The target is a DUF4332 domain-containing protein from Candidatus Woesearchaeota.

Target sequence: MNILKINTLAEAEKAMKEIGVSTEGIEQMKKKAIHKVIKLKGLDIRAANILKQQILSIGGDLACSKKASMLKGNKTDAILMGTLKQYEQLIPKLEKQPYGLQKIKEKLKSILI

The starting design is a helical minibinder of 75 residues: GSEEDEEEVREFERNLEEYVEYLRKSGMSFREILRFARRLFVEFRDYLPSSSSSSVREEVRRFFRRLVRRLRRLQ

The site centres on a target helix carrying Arg46, Asn49, Ile50, Lys52 and Gln53. Nearby, target Met70 and Leu71 offer a hydrophobic patch flanked by Lys66 and Lys72, and a separate loop presents Pro98 and Tyr99. The binder meets this surface with its first two helices.

All structures, and all judgments of stronger, weaker or unchanged binding, are computed rather than measured. Each trial makes substitutions in the template, the best binder so far.

## Trial 1: Positions 35 and 39

It seems from the prediction that the Arg35His and Arg39Glu variant binds less strongly than the template, which stays. On helix 2, Arg35 grazes target Gln53 and Arg39 lies against target Lys52. The variant cannot be placed reliably, so its contacts offer no explanation.

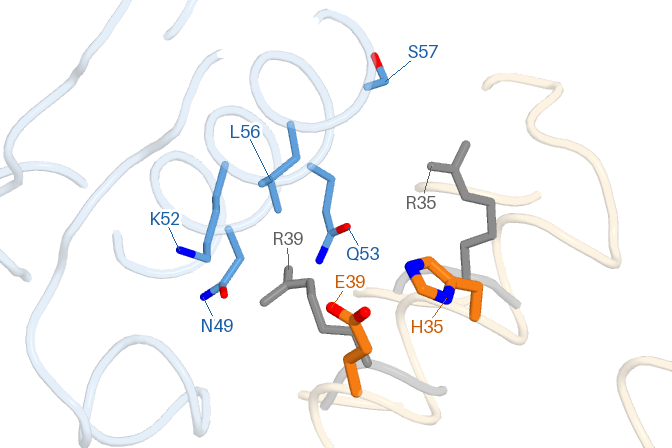
Arg39Glu and Arg35His, with old side chains gray, new ones orange, and target residues including Lys52 and Gln53 blue. In every panel, a dashed line is a polar contact in that particular model; some don't hold up in repeat predictions, and the text doesn't count them.

## Trial 2: Positions 8 and 44

With Glu8Leu and Phe44Tyr in place, the modelled binder plausibly binds worse, and neither is kept. Glu8 on helix 1 forms a salt bridge with target Lys72, while Phe44 on helix 2 rests on target Met70. Leucine cannot pair with a charge, which may matter, but the variant's binding geometry is uncertain.

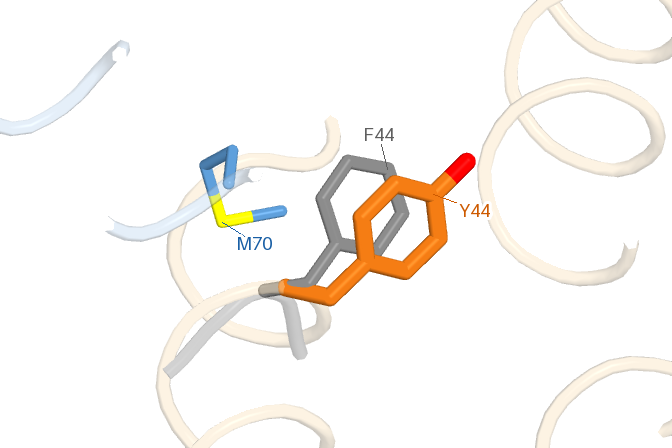
Phe44Tyr beside target Met70.

## Trial 3: Position 43

The Glu43Asp binder is predicted to perform much like the template, which is retained. Glu43 on helix 2 only brushes target Ser69 and Met70, so shortening it perhaps costs little. No dependable model shows where the aspartate goes.

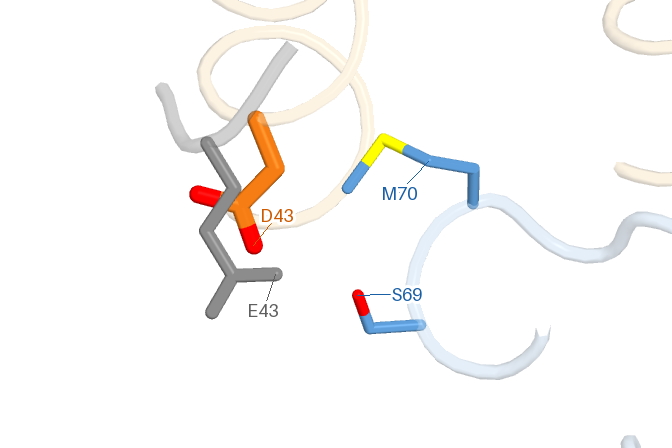
Glu43Asp near target Ser69 and Met70.

## Trial 4: Positions 19 and 22

According to the prediction, the Tyr19Phe and Tyr22Glu variant binds better, and it becomes the template. Both positions lie on helix 1. Lacking the hydroxyl, Phe19 gives up a hydrogen bond to the backbone of target Arg46. It still touches target Arg46 and Leu71, and trades Asn49 for Ile50 and Tyr99.

Tyr22 leans on target Pro98 and Tyr99, whereas Glu22 forms a salt bridge with Arg46 and a hydrogen bond with Tyr99. The more hydrophobic packing, the new charge pair or both could account for the gain.

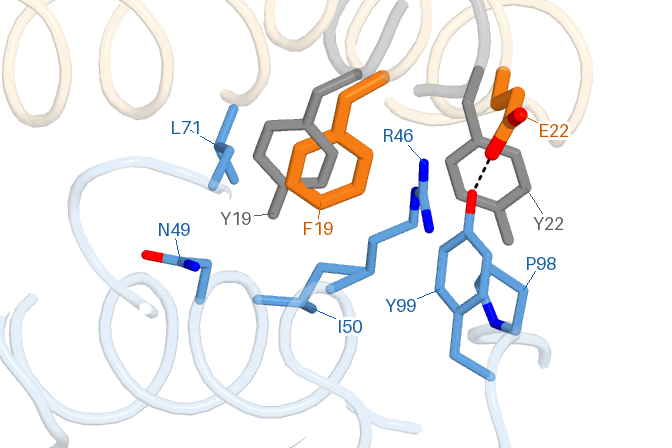
Tyr19Phe and Tyr22Glu among target Arg46, Ile50, Leu71 and Tyr99.

## Trial 5: Position 36

According to the structural model, Phe36His leaves binding about the same, and it is not adopted. This helix 2 ring stays on target Gln53 and exchanges Asn49 for Ile50, while binder Phe19 loses target Tyr99. The position apparently tolerates a smaller, more polar ring.

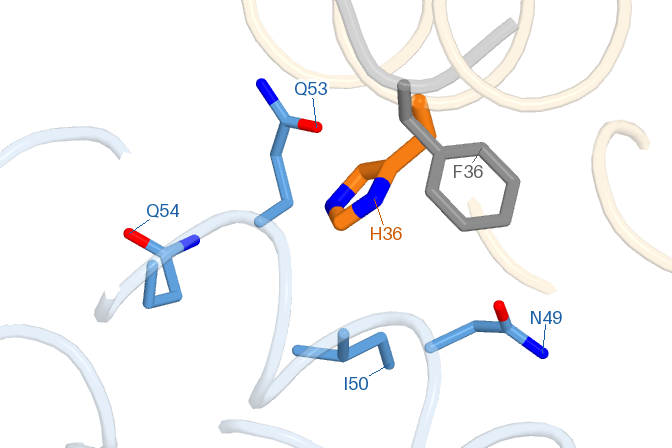
Phe36His with target Asn49, Ile50, Gln53 and Gln54.

## Trial 6: Positions 15 and 44

Once Asn15Lys and Phe44Thr are made, the predicted interaction is roughly preserved, and the template stands. Like asparagine, Lys15 on helix 1 touches target Leu71 and hydrogen-bonds to its backbone. Thr44 loses the ring's contact with target Met70, so that contact is perhaps dispensable, unless the lysine compensates.

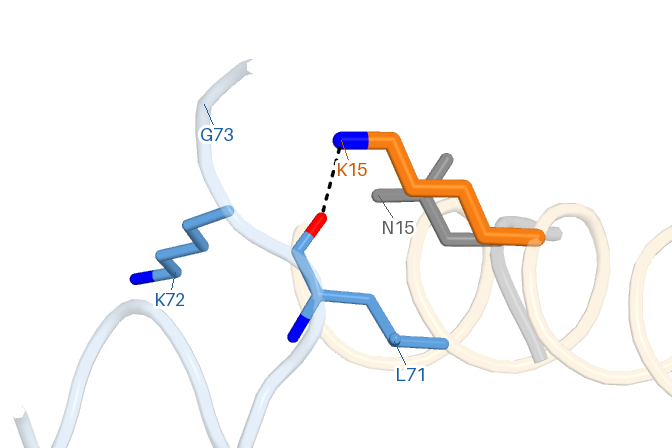
Asn15Lys beside target Leu71, Lys72 and Gly73.

## Trial 7: Positions 36, 39 and 47

The Phe36Val, Arg39Gln and Tyr47Leu variant seems in the model to bind more strongly, and all three helix 2 substitutions carry forward. Val36 keeps target Gln53 but releases Asn49. Arg39 in the template hydrogen-bonds to target Gln53 and the Asn49 backbone, whereas Gln39 merely skims Lys52 and Leu56. Leu47 preserves the contacts with target Lys66 and Met70.

Meanwhile, binder Arg35 settles against target Gln53 and binder Leu40 against Asn49. Smaller side chains may let their neighbours fit better, though none can be credited alone.

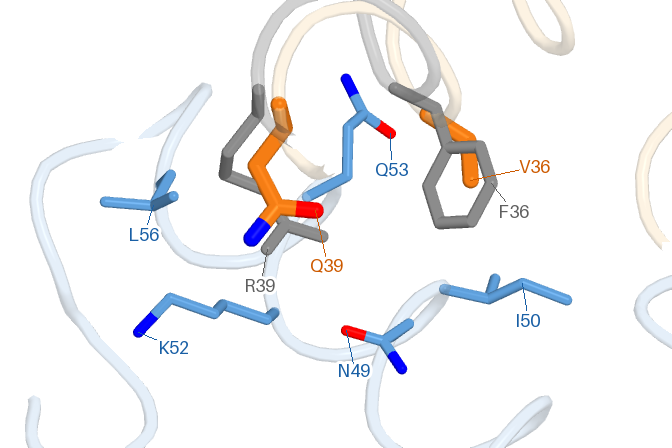
Arg39Gln and Phe36Val facing target Asn49, Lys52, Gln53 and Leu56.

## Trial 8: Positions 15 and 44 again

With Asn15Ser and Phe44Ile in place, the binder is expected to bind worse, so both are dropped. Ser15 still touches target Leu71 but lacks the hydrogen bond to its backbone, and Ile44 remains on target Met70. Serine may be too short to make the bond, although the branched isoleucine could also be responsible.

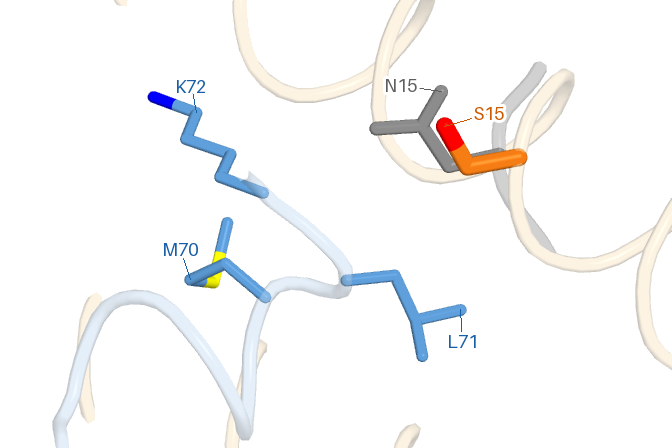
Asn15Ser near target Met70, Leu71 and Lys72.

## Trial 9: Position 26

The Ser26Arg binder is predicted to outperform the template and replaces it. Ser26, late in helix 1, has no lasting contact with the target, whereas arginine reaches target Pro98 and Tyr99. As a lone substitution it earns the credit, probably because its long side chain can lie against those rings.

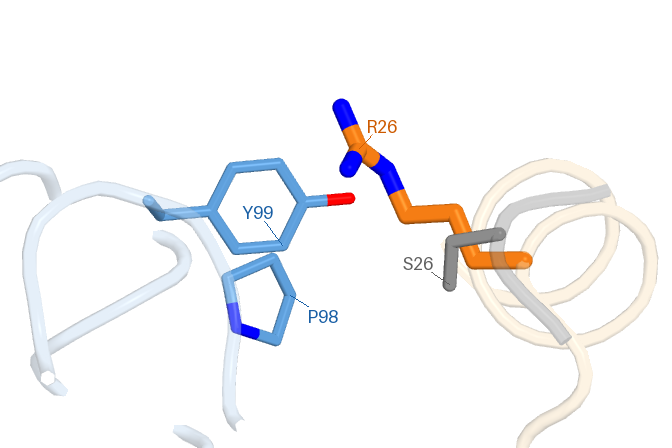
Ser26Arg beside target Pro98 and Tyr99.

## Trial 10: Positions 22 and 35

According to the prediction, the Glu22Gln and Arg35His variant binds far worse, and it is set aside. Gln22 hydrogen-bonds to target Arg46 and Tyr99, but loses the salt bridge to the first and the packing against the second. His35, like arginine, touches target Gln53. Removing a negative charge beside Arg46 is a possible cause, but the histidine's share is unknown.

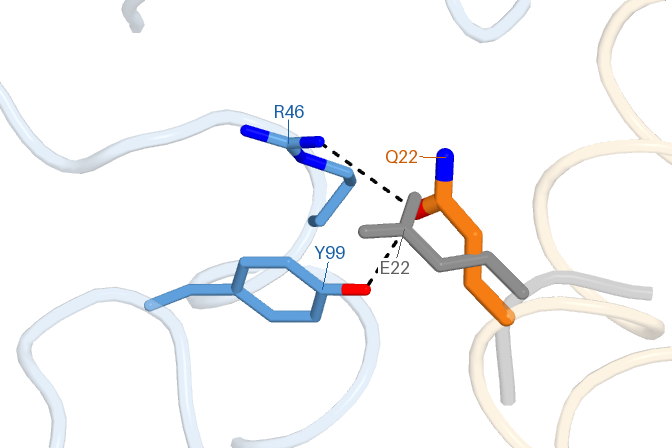
Glu22Gln with target Arg46 and Tyr99.

## Trial 11: Positions 19 and 26

In the structural model, Phe19Tyr with Arg26Asn decreases binding, leaving the template unchanged. Tyr19 regains its hydrogen bond to the target Arg46 backbone but leaves Ile50 and Tyr99. Asn26 replaces packing against target Pro98 and Tyr99 with a hydrogen bond to Tyr99. Although binder Met28 picks up target Ile50, the new polar bonds apparently do not repay the lost packing.

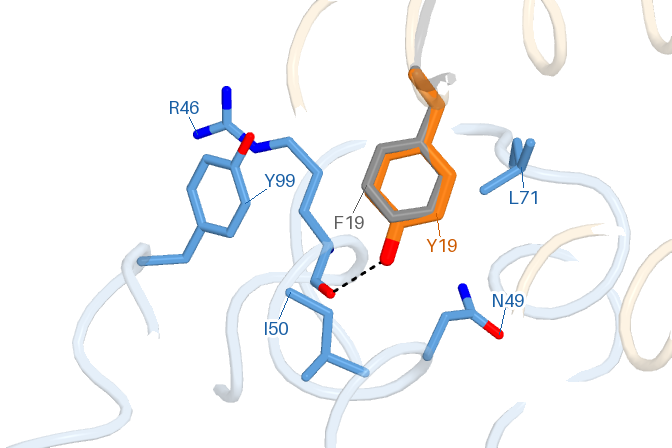
Phe19Tyr among target Arg46, Asn49, Ile50, Leu71 and Tyr99.

## Trial 12: Positions 36 and 44

Once Val36Thr and Phe44Ile are made, the computed interaction is severely undermined, and neither is kept. Threonine swaps a valine methyl for a hydroxyl, and packing against target Gln53 fades to glancing contact with Asn49 and Gln53. Binder Arg26 also loses target Tyr99. Ile44 still meets target Met70, but it appears in trial 8 too, so either substitution may be costly.

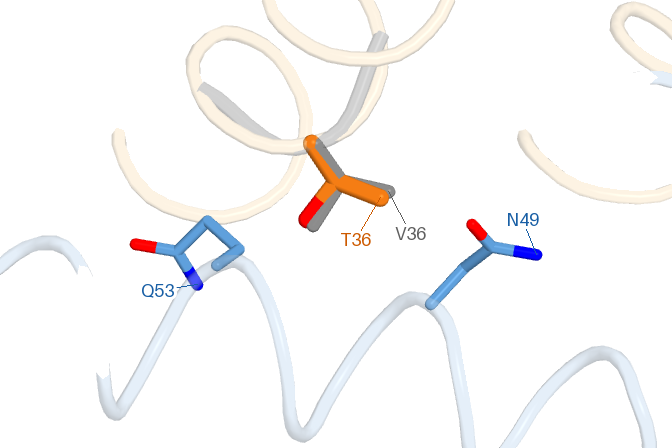
Val36Thr near target Asn49 and Gln53.

## Trial 13: Positions 23 and 35

It seems from the prediction that the Leu23Ser and Arg35Ala variant binds more strongly, making it the template. On helix 1, Leu23 simply rests against target Tyr99, while Ser23 hydrogen-bonds to it through both backbone and side chain. Ala35 still reaches target Gln53.

The surroundings shift as well. Binder Met28 gains target Ile50, and binder Asn15 bonds to the target Met70 backbone. Binder Phe19 leaves Tyr99, Glu22 loses its salt bridge and hydrogen bond, and Arg26 approaches the like charge of target Arg46. The new contacts presumably outweigh these costs, so the Glu22 salt bridge appears dispensable in this setting.

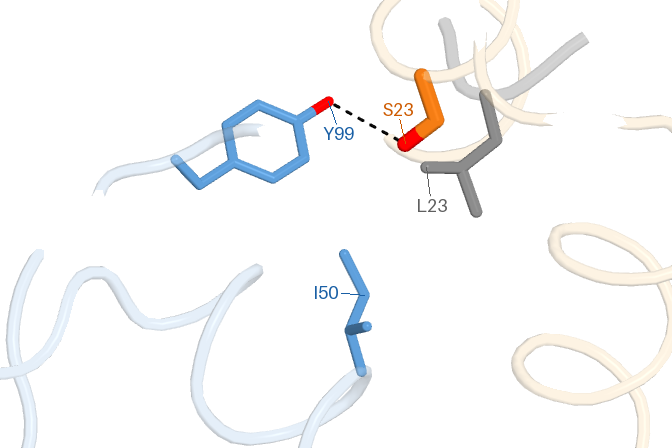
Leu23Ser with target Ile50 and Tyr99.

## Trial 14: Positions 11, 15, 16 and 47

With Glu11Gln, Asn15Thr, Leu16Val and Leu47Lys in place, the modelled binder binds far worse, and all are discarded. On helix 1, Gln11 loses the salt bridge to target Lys72, Thr15 touches target Arg46 and Leu71 without bonding to the Met70 backbone, and Val16 loses a faint contact with Leu71. Lys47 moves from target Lys66 to a hydrogen bond with Ser69. A looser hold around Leu71 and Lys72 is a reasonable reading.

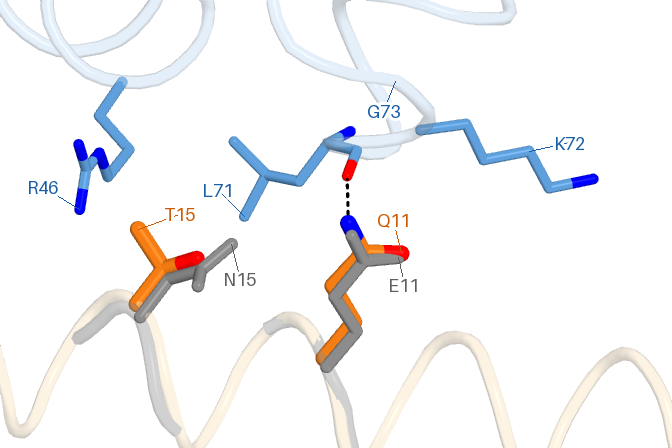
Asn15Thr and Glu11Gln near target Arg46, Leu71 and Lys72, with the old binder laid onto the new pose.

## Trial 15: Position 56

The Val56Ile binder performs about like the template in the prediction and is not carried forward. Neither side chain at this helix 3 position holds a target contact, which probably explains why the extra carbon matters little.

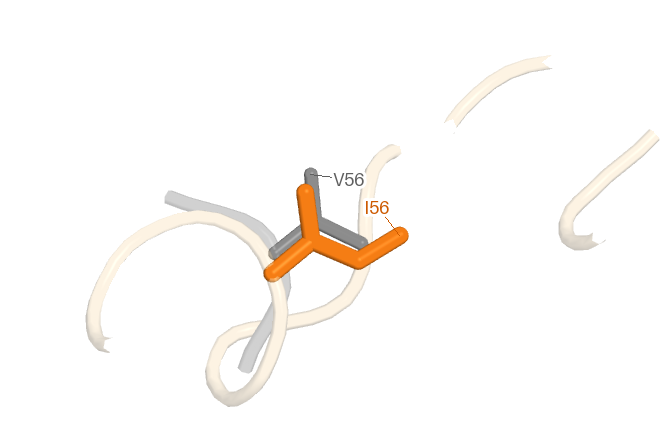
Val56Ile, with no target residue close enough to draw.

## Trial 16: Positions 26, 32, 35 and 40

According to the prediction, the Arg26Gly, Glu32Asp, Ala35Gln and Leu40Asn variant binds far worse, so the template stays. Gly26 abandons target Pro98 and Tyr99. On helix 2, Asp32 keeps a hydrogen bond to target Gln97, Gln35 adds one to Gln53, and Asn40 replaces packing against Asn49 and Ser69 with hydrogen bonds while still touching Leu71.

Binder Glu22 regains its salt bridge but leaves target Tyr99, and target Met70 gains binder Leu47 while losing Glu8. Lost packing, the cost of burying polar groups and glycine's poor helix propensity may all contribute.

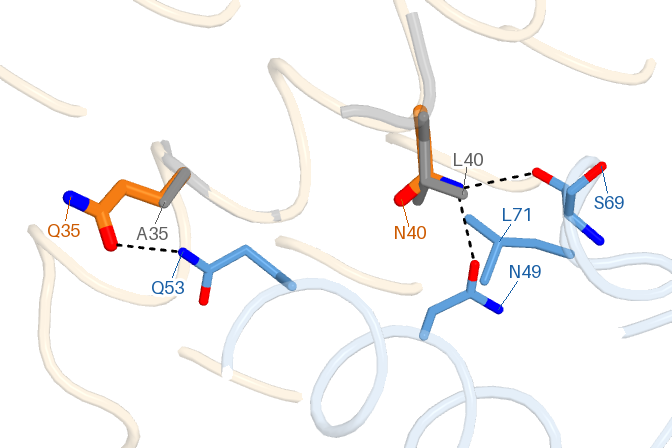
Leu40Asn and Ala35Gln with target Asn49, Gln53, Ser69 and Leu71.

## Trial 17: Positions 15, 24, 32 and 43

According to the structural model, Asn15Leu, Arg24Ile, Glu32Asp and Glu43Asp together increase binding, and they enter the template. Leu15 gives up the hydrogen bond to the target Met70 backbone and lies against both Leu71 and Lys72. Position 24 on helix 1 remains out of steady contact, and Asp32 keeps the bond to target Gln97. Asp43 loses a salt bridge to target Lys52 and a hydrogen bond to Ser69.

Elsewhere, binder Gln39 gains target Gln53 and Leu47 gains Met70, while binder Glu11, Phe19 and Val36 shed some packing. Leucine's nonpolar surface may help, but these mixed changes do not clearly explain the gain.

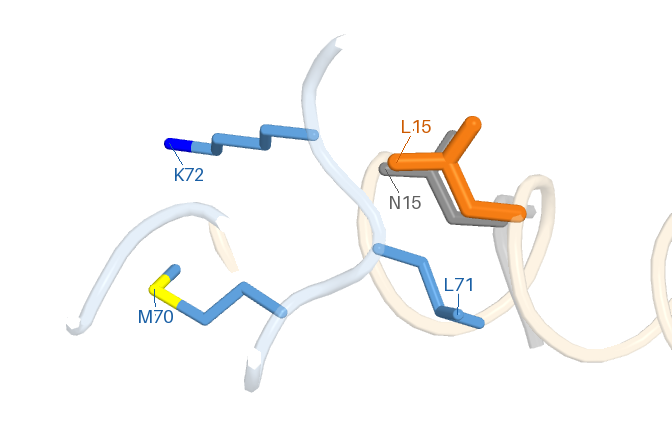
Asn15Leu beside target Met70, Leu71 and Lys72.

## Trial 18: Positions 12 and 28

Once Phe12Gly and Met28Ile are made, the predicted interaction is greatly weakened, and both are rejected. Phe12 on helix 1 covers target Met70, and Met28, in the loop after it, touches target Ile50 and Pro98. Glycine removes a ring and may destabilize the helix, while isoleucine is less flexible than methionine. With no trustworthy placement of the variant, these remain conjectures.

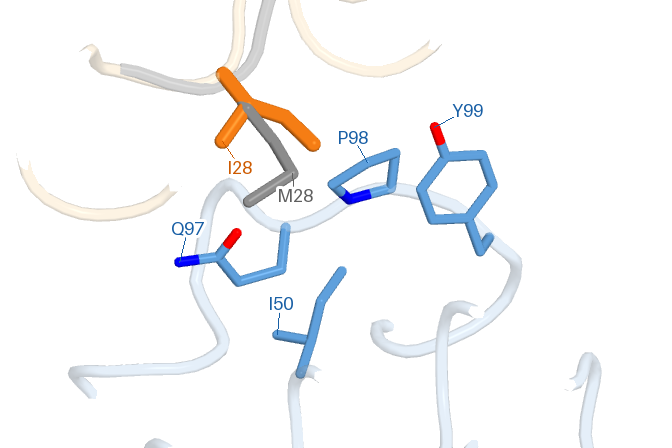
Met28Ile near target Ile50 and Pro98, with the variant laid onto the earlier design's pose.

## Trial 19: Positions 26 and 35

The Arg26Leu and Ala35Asn variant seems in the model to bind far less strongly, so the template is retained. Leu26 still touches target Pro98 and Tyr99 and removes the like charge near Arg46, and Asn35 still touches target Gln53. The contacts do not explain the loss.

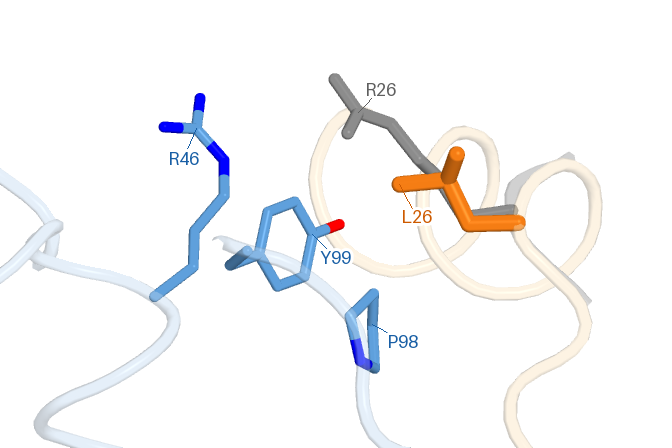
Arg26Leu with target Arg46, Pro98 and Tyr99.

## What the target wants

The best design comes from trial 17, includes the substitutions of trials 4, 7, 9 and 13, and is predicted to bind far better than the start, with a confidently modelled interface.

Final sequence: GSEEDEEEVREFERLLEEFVEESIKRGMSFRDILAVARQLFVDFRDLLPSSSSSSVREEVRRFFRRLVRRLRRLQ

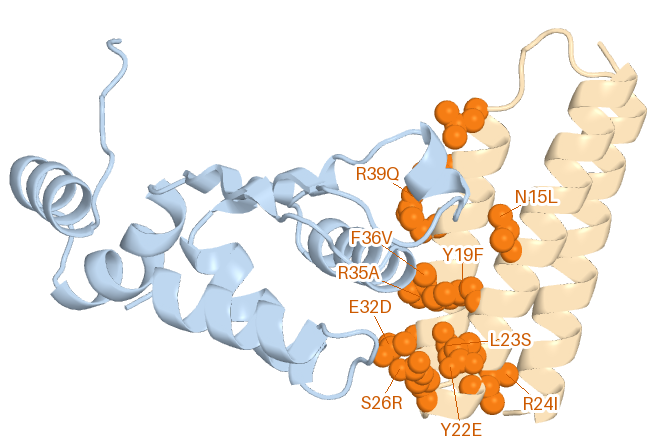
The final complex, with the target pale blue, the binder pale orange and side chains that differ from the start as orange spheres.

Around target Met70 and Leu71, the predictions favor hydrophobic cover, supplied by binder Phe12, Leu15, Leu16, Leu40, Phe44 and Leu47, with acidic Glu8 and Glu11 pairing with target Lys72. Along the target's central helix, they favor binder Phe19 against Arg46 and Ile50, and small, nonpolar Ala35 and Val36 with neutral Gln39 against Gln53.

At the target loop from Gln97 to Tyr99, they favor binder Arg26, the only gain isolated by a single substitution, alongside packing from Glu22 and Met28 and hydrogen bonds from Ser23 and an acid at position 32.

The predictions argue against removing the acids at binder positions 8, 11 and 22, and against glycine at 12 or 26, threonine at 36, asparagine at 40, isoleucine at 44, and histidine or an amide at 35. Each warning rests on combined substitutions. More broadly, extra hydrogen bonds do not reliably make up for lost packing in these models.